Replacements in an antibody Fv against a Microviridae nonstructural protein

The target is a nonstructural protein from unclassified Microviridae, or possibly one domain of it: MIYKIYSIFDAKVEAYLAPIFLRSHGEAIRSFEGAALDEKSQFHRNAEDYTLFHLGEFDDSTALFQMEMIPVPLAKAHEVLARQASAA

The starting Fv, with VH and VL each numbered sequentially: VH: QVQLVQSGAEVKKPGSSVKVSCRASGGSFRNTVISWVRQAPGQGLEWMGGINPKYGIIHYAQKFQGRVTITADASTSTAYMELSSLRSEDTAVYYCARSKIIKGKGEPETLISMDYWGQGTLVTVSS VL: AIRMTQSPSSVSASVGDRVTITCRASQSIYSYLAWYQQKPGKAPKLLIYSADTLQSGVPSRFSGSGSGTDFTLTISSLQPEDFATYYCQQYLTNPWTFGPGTKVDIK

Co-folded model of the target and the binder:
């Protein structure tokens, strides 16, 4: 099985948060968008600082990683908020 | 001004190997991804793989896995692609291409697609 | 691998015509789509990246649109130097893949 590896970049700290493993980009994006829309979350309060990235893959049959040549951005929290604001 | 200069055309026999070089100038070699793309006569474009020299991360398209080796030498700003076990269907023009890594203020690095290309290297495989 | 298709495979058009080329990905590539122009005997030239961002030095008559699976390259007023083959390319996931190309001929 191939696991996909994701993280969120925090621009204030200039660092990626601890990575998580999910099955698809769609799952990762939905989870991140939900967090950005949650008014109690740091991704809502400081939305300009957070970007979701795909980092690479892990193959559980070999225990080997294949990382992206450079992390691939998938969503930005402030853009999620901007889309919801215009829909209201 | 970014420039990618490739090694010259080669004629090879089936079963042999070819190694094509790609020397970058006019930009930072460490702030880029170098890809290899081939084009058979009269046909479209086919990505073979790429390398990020800064981190030493290499990707190969699965079609070429086991036959292609991509390397880079930062001291000479040169990337290499070696294709082994050549067949007649490997006759093609082989391009190196750069993808620039850009970073906005306070933003993480991102990659734009292949914005500069070498002149191409014709590899002819014939008996 | 993500398959890329293009339509039409070729088009004959007059100088000044509006030319539209479409590209479809077999699964979502979000906005990780580039367009290239290639003239005979030359390396491809990047026109558009991120689906809609014009590369520096490319004439403003070129524009891109779309996201997800459906993308469009538009040449608003065809010029004689636009005679070429145009390729779309996804750069989301390994292997990066190109469309089969669209040949634009001047009538």

All structures and binding changes described here come from computation, and none has been observed experimentally.

1. VH takes N to D at position 52 and I to L at position 57, both in CDR-H2, and P to L at position 108 in CDR-H3. Predicted affinity falls steeply. Originally, VH N52 hydrogen-bonds to the target's M69 backbone, VH I57 lies along target M67 to M69, and VH P108 rests against target F9 and F53. The variant cannot be placed reliably, so the damage cannot be traced.

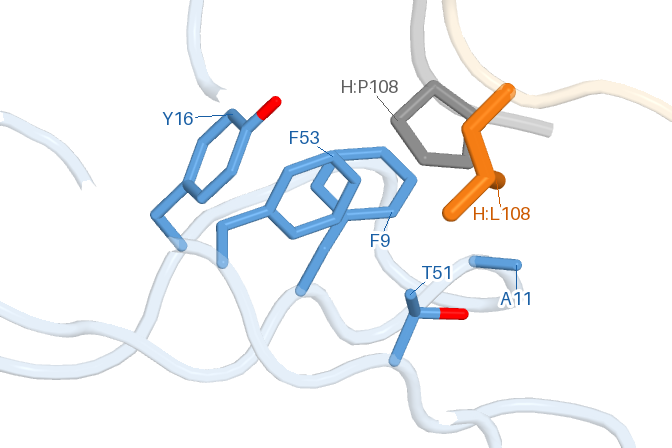
VH P to L at position 108 near target F9, Y16 and F53, with the old side chain gray, the new one orange and target residues blue. These views use one predicted model apiece and draw its polar contacts as dashes; the text counts only contacts that most of the models share.

2. The replacements are I to L at position 51 and N to E at position 52 in VH, and Y to F at position 30 in VL CDR-L1. The result is expected to be a much weaker binder than the starting design. VH I51 only grazed target M69, while VL Y30 touched target H25 and I29. The new binding geometry is uncertain, although an acid at VH 52 would lack asparagine's side-chain hydrogen-bond donor.

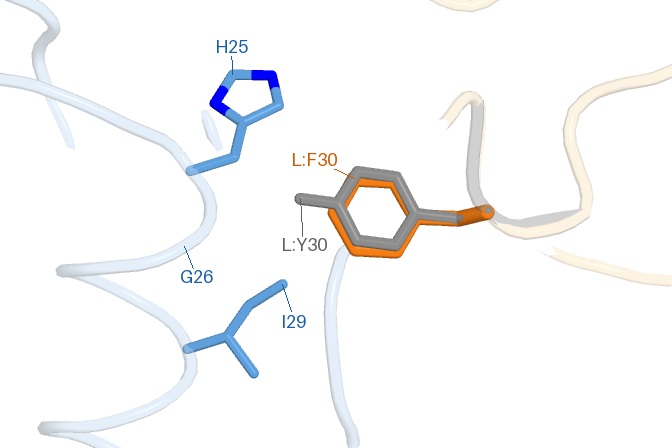
VL Y to F at position 30, overlaid on the earlier pose beside target H25 and I29.

3. VH receives I to D at position 57, I to L at position 101 and P to N at position 108. The combination is predicted to be very harmful. No dependable placement emerges to show what becomes of VH I101's contact with target I70. Polar groups at VH 57 and 108 plausibly suit their largely nonpolar surroundings poorly.

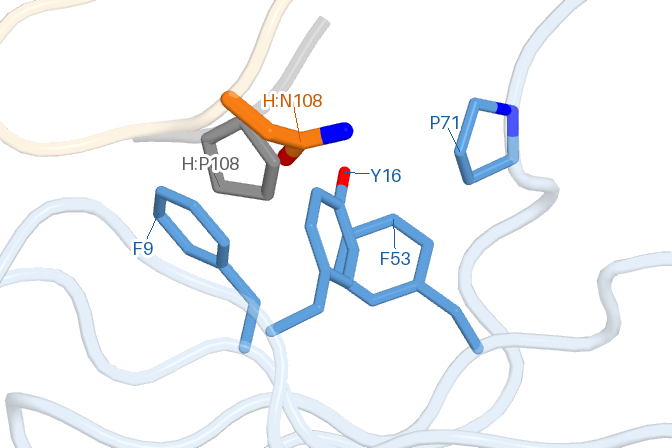
VH P to N at position 108, with target F9, Y16, F53 and P71.

4. This step makes G to Y at position 50, G to M at position 106 and P to Q at position 108 in VH. Predicted affinity drops sharply. The glycines lay at the margins, VH G50 by target M69 and VH G106 by target F9 and A11. Crowding or altered loop shape could be responsible, but the modelled complex is too uncertain to tell.

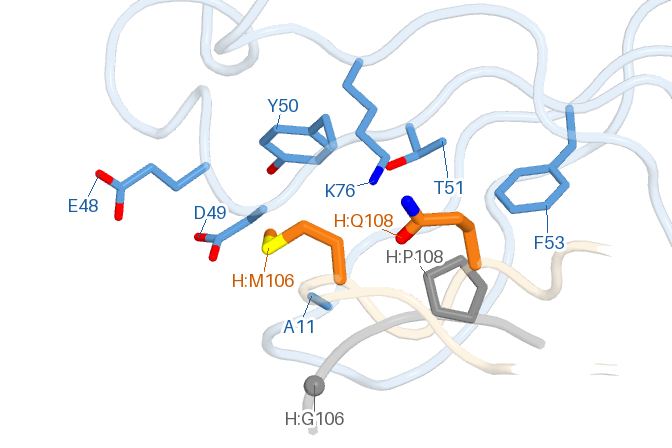
VH P to Q at position 108 and G to M at position 106, overlaid on the earlier pose near target A11, E48, D49 and F53.

5. VH takes N to S at position 52, G to R at position 106 and E to F at position 109. The variant is expected to be a weaker binder. In CDR-H3, VH R106 forms salt bridges with target E48 and D49, and VH F109 extends its reach from target I70 to P71. However, VH S52 loses the hydrogen bond to the target's M69 backbone, which may outweigh these gains.

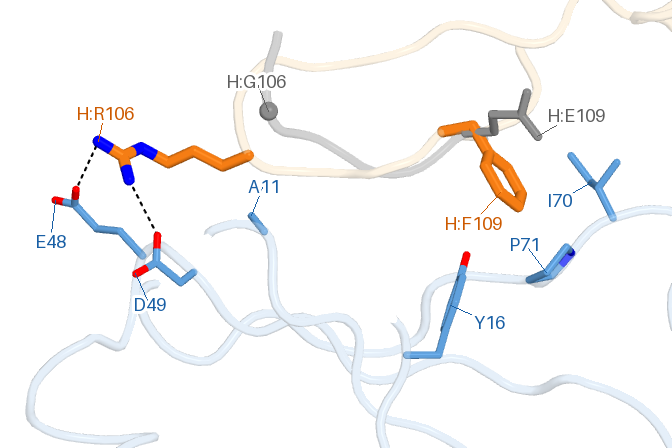
VH E to F at position 109 and G to R at position 106, with target E48, D49, I70 and P71.

6. The only replacement is E to Y at position 109 of VH. Predicted affinity rises, and this becomes the running best. Glutamate touched target I70, whereas tyrosine also covers P71 and hydrogen-bonds to its backbone. An aromatic ring probably suits this nonpolar patch better than a charge. Elsewhere, VH E107 gains a salt bridge to target K76 and framework residue VH W47 reaches target M69, while VL Y30 leaves target H25 and I29.

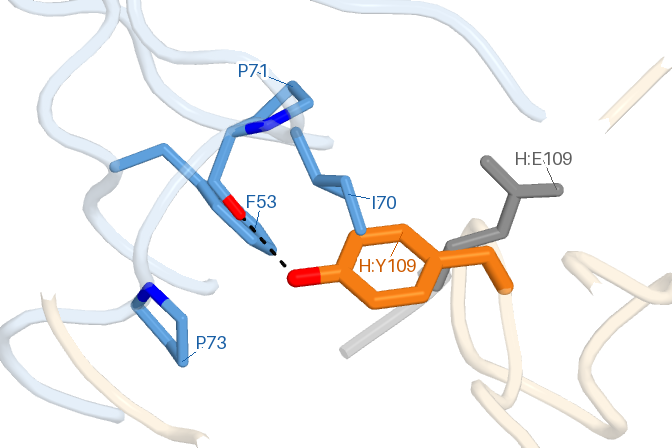
VH E to Y at position 109, with target F53, I70, P71 and P73.

7. VH takes Y to E at position 109 and L to R at position 111, while VL takes N to L at position 94 in CDR-L3. Together they are predicted to be harmful. VH R111 still touches target I70, and VL L94 settles against target M69. Restoring glutamate, however, gives up the contacts with target P71, and the salt bridge to target K76 also disappears. Undoing the previous step likely explains part of the decline.

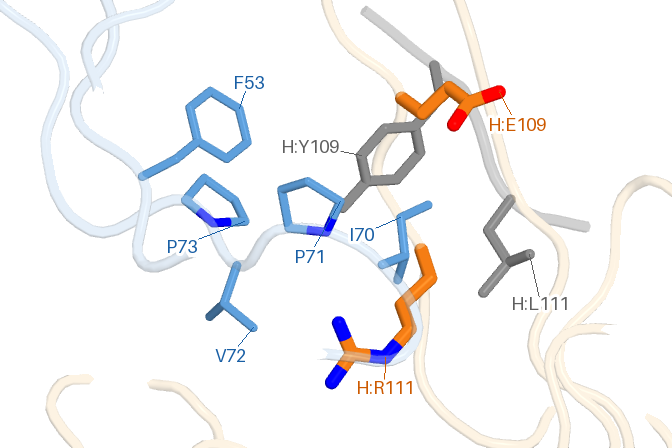
VH Y to E at position 109 and L to R at position 111, with target I70, P71, V72 and P73.

8. The replacements are G to R at position 106 and M to F at position 114 in VH, and N to Q at position 94 in VL. Predicted affinity falls. VH R106 pairs with target D49 and VL Q94 meets target M69, while VH 114 stays off the interface. Meanwhile VH I57 and H59 lose touch with target E68, and VH H59 loses its hydrogen bond to the target's M67 backbone. The new salt bridge apparently cannot offset a looser CDR-H2.

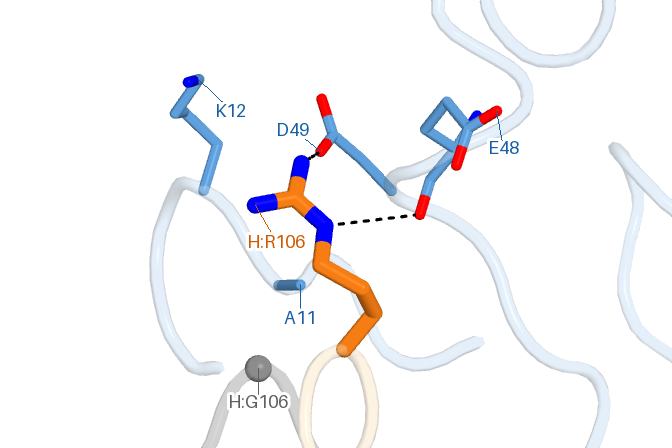
VH G to R at position 106, with target A11, K12, E48 and D49.

9. A single replacement, E to F at position 107, is made in VH CDR-H3. This is expected to be a far weaker binder. The ring contacts target F9, T51, F53 and P73, but the salt bridge to K76 is gone. VH Y109 also loses target I70, and VH W47 loses target M69. In this setting, the ring seems to gain its contacts at the expense of established ones.

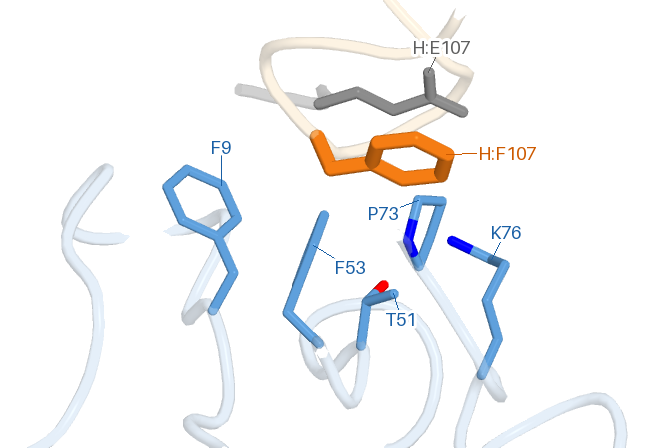
VH E to F at position 107, with target F9, T51, F53, P73 and K76.

10. VH takes N to R at position 52 and I to V at position 101, and VL takes Y to A at position 30. The set is predicted to be harmless but no improvement, so the running best stands. VH R52 preserves the hydrogen bond to the target's M69 backbone, suggesting that another donor can serve here. VH V101 no longer reaches target I70, VL A30 loses tyrosine's hydrogen bond to the target's L74 backbone, and the salt bridge to target K76 lapses. The contacts do not explain why these losses cost so little.

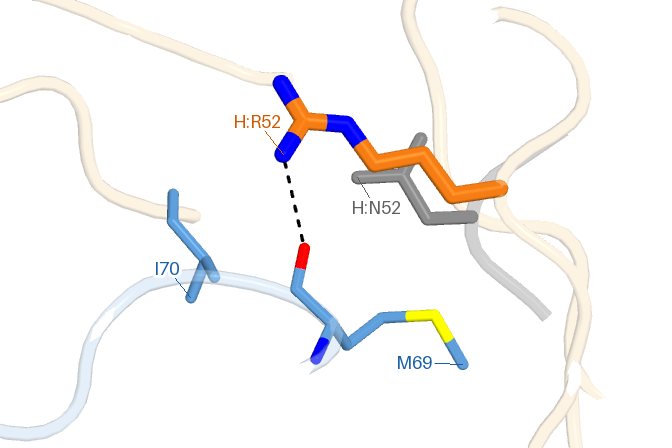
VH N to R at position 52, with target M69 and I70.

11. This step combines V to I at position 33 in CDR-H1 and E to F at position 107, both in VH, with L to Y at position 92 in VL CDR-L3. It is expected to give a stronger binder, and all are carried into the running best. VH I33 adds target I70 to its contact with M69. VL Y92 stays against target V72 and P73 and gains a hydrogen bond to the P73 backbone. VH F107 now lies against target F53, P73 and K76, without dislodging VH Y109 from I70. Since that phenylalanine alone was predicted to be very harmful, its partners may accommodate it or simply outweigh its cost.

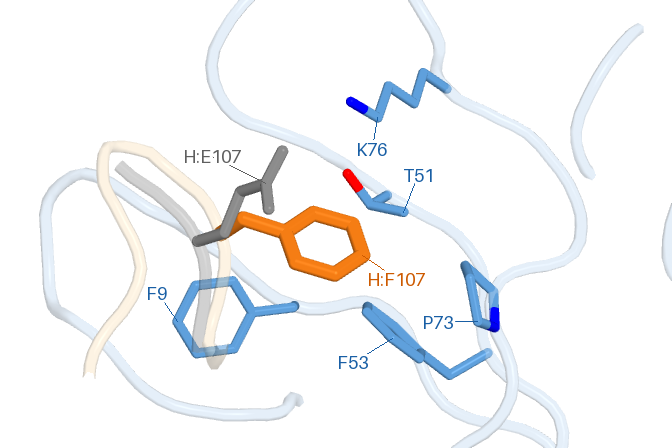
VH E to F at position 107, shown among target F9, T51, F53, P73 and K76.

12. VH undergoes N to A at position 52, with nothing else altered. Predicted affinity falls a long way. Alanine still touches target M69 but cannot hydrogen-bond to its backbone through the side chain. No other contact is lost, which strongly suggests that this bond anchors the interface.

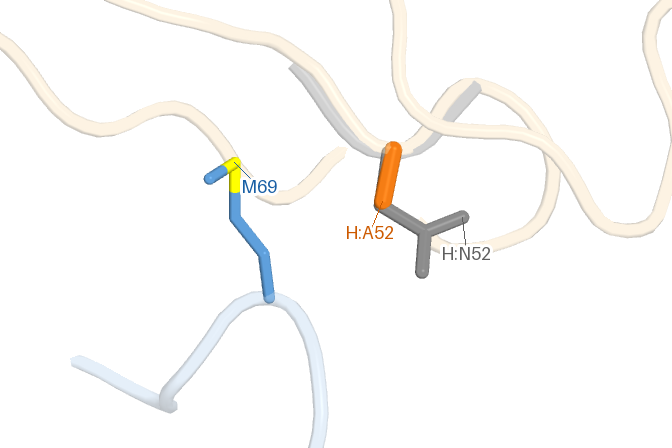
VH N to A at position 52, beside target M69.

13. VH takes G to D at position 106, and VL takes Y to F at position 32 in CDR-L1 and N to L at position 94. The outcome is predicted to be harmful. VH D106 merely brushes target K76, and VL F32 keeps the contact with target P73. VL L94 trades a hydrogen bond to target E68 for contact with M69. VH K103 also loses a salt bridge to target E14, and VH F107 slips off target F53, so a disturbed CDR-H3 may contribute.

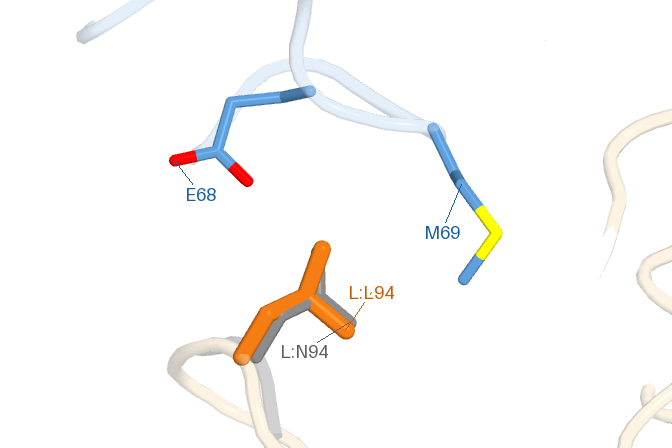
VL N to L at position 94, with target E68 and M69.

14. The replacements are I to V at position 57 and Y to L at position 109 in VH, and Y to V at position 92 in VL. A much weaker binder is expected. VH V57 keeps target M69 but loses M67 and E68. VH L109 loses target P71, and VL V92 scarcely reaches target V72 and P73. The smaller side chains cover less surface and give up the tyrosines' backbone hydrogen bonds, probably compounding the loss.

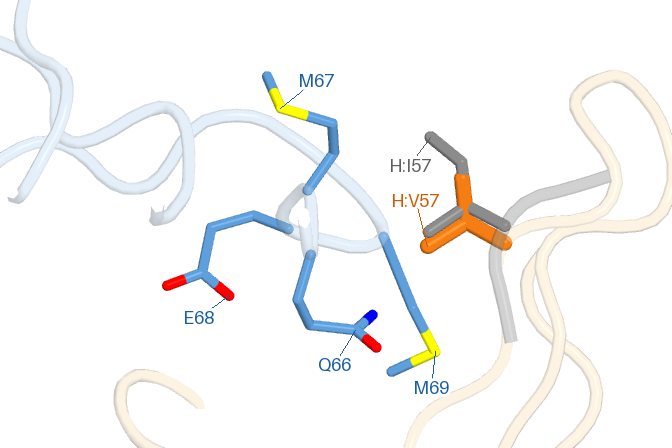
VH I to V at position 57, with target Q66, M67, E68 and M69.

15. VH receives I to T at position 58, F to K at position 107 and Y to P at position 109. Predicted affinity declines. VH T58 retains the hydrogen bond to target Q66, as suits a bond made through the binder's backbone. VH K107 abandons target F53, P73 and K76, and VH P109 holds only target I70. Losing both aromatic rings is the likely cause.

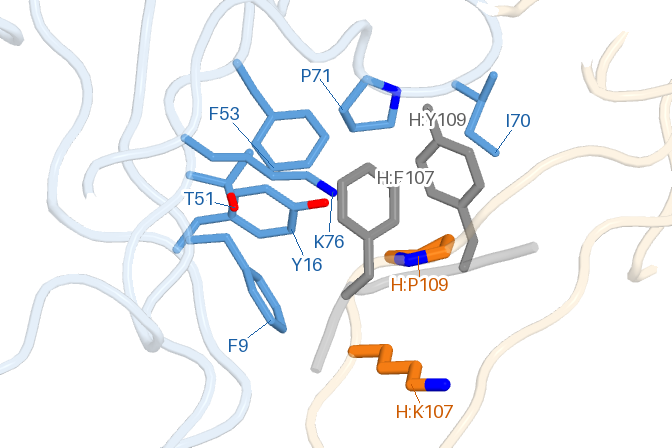
VH Y to P at position 109 and F to K at position 107, with target F53, I70, P71 and K76.

16. VH takes I to R at position 51 and N to Y at position 52, while VL takes Y to I at position 32. These are predicted to be severely harmful together. VH R51 remains peripheral, and VL I32 still meets target P73. VH Y52 touches target M69 without the backbone hydrogen bond, and VH Y109 loses its bond to target P71. Added bulk apparently cannot substitute for these bonds.

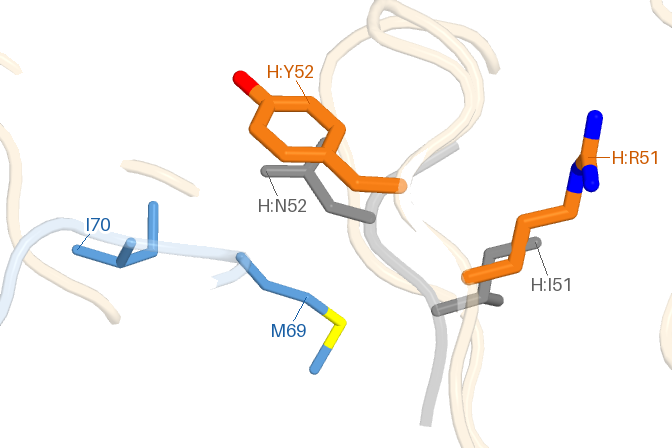
VH N to Y at position 52 and I to R at position 51, with target M69 and I70.

17. VL takes Y to F at position 30, S to T at position 31 and N to S at position 94. The set is predicted to be helpful and joins the running best. VL F30 loses the hydrogen bond to the target's L74 backbone, VL S94 loses the one to target E68, and VL 31 stays off the interface. VL W96 newly contacts target M69, perhaps given room by the smaller serine, but the contacts do not clearly explain the gain.

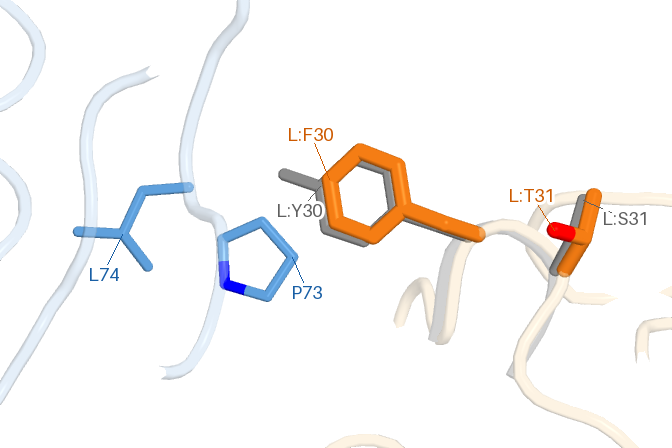
VL Y to F at position 30 and S to T at position 31, with target P73 and L74.

18. The replacement is P to L at position 108 of VH, alone. Predicted affinity falls markedly. Proline nestled against target F9, Y16 and F53, whereas leucine keeps only F53, and neighboring VH Y109 loses its hydrogen bond to the target's P71 backbone. Proline probably both fits this aromatic patch and holds the loop in shape.

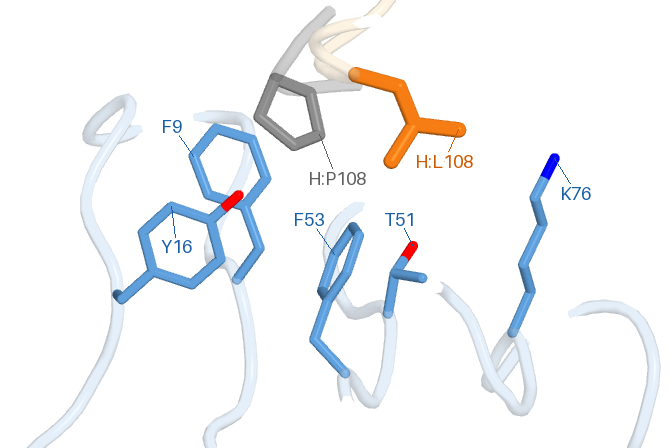
VH P to L at position 108, shown with target F9, Y16, T51, F53 and K76.

The best design is that of step 17, with a confidently modelled interface and predicted affinity far above the start. It carries the replacements from steps 6, 11 and 17: VH: QVQLVQSGAEVKKPGSSVKVSCRASGGSFRNTIISWVRQAPGQGLEWMGGINPKYGIIHYAQKFQGRVTITADASTSTAYMELSSLRSEDTAVYYCARSKIIKGKGFPYTLISMDYWGQGTLVTVSS VL: AIRMTQSPSSVSASVGDRVTITCRASQSIFTYLAWYQQKPGKAPKLLIYSADTLQSGVPSRFSGSGSGTDFTLTISSLQPEDFATYYCQQYYTSPWTFGPGTKVDIK

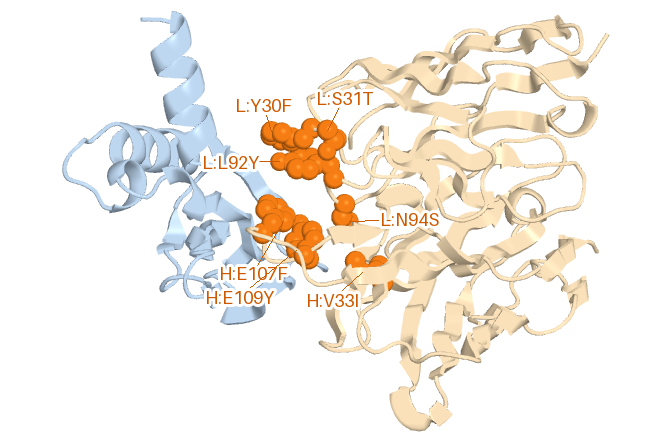
The final complex, with the target pale blue, the binder pale orange and side chains differing from the start as orange spheres.

The predictions favor a binder that surrounds the target's M69 and I70 with nonpolar side chains, including VH I33, W47 and I57 and VL W96, and hydrogen-bonds to the exposed backbone nearby. VH 52 needs a donor that reaches the M69 backbone: asparagine serves, and arginine appears tolerated. Tyrosine is favored at VH 109, bonding to target P71, and belongs to a helpful combination at VL 92, bonding to target P73. VH I58 and H59 hold target Q66 and M67. The target's F9, Y16 and F53 favor proline at VH 108, with VH K103 pairing with target E14 nearby. Phenylalanine at VH 107 is favored only in the company of VH I33 and VL Y92.

The predictions argue against losing the hydrogen bond at VH 52, replacing VH P108, or shrinking VH 57, VH 109 and VL 92 together. Every variant replacing VH G106 is also predicted to be weaker, even with new salt bridges, though that position is never tested alone. Added contacts appear useful only when the established ones around target M69 to P73 survive.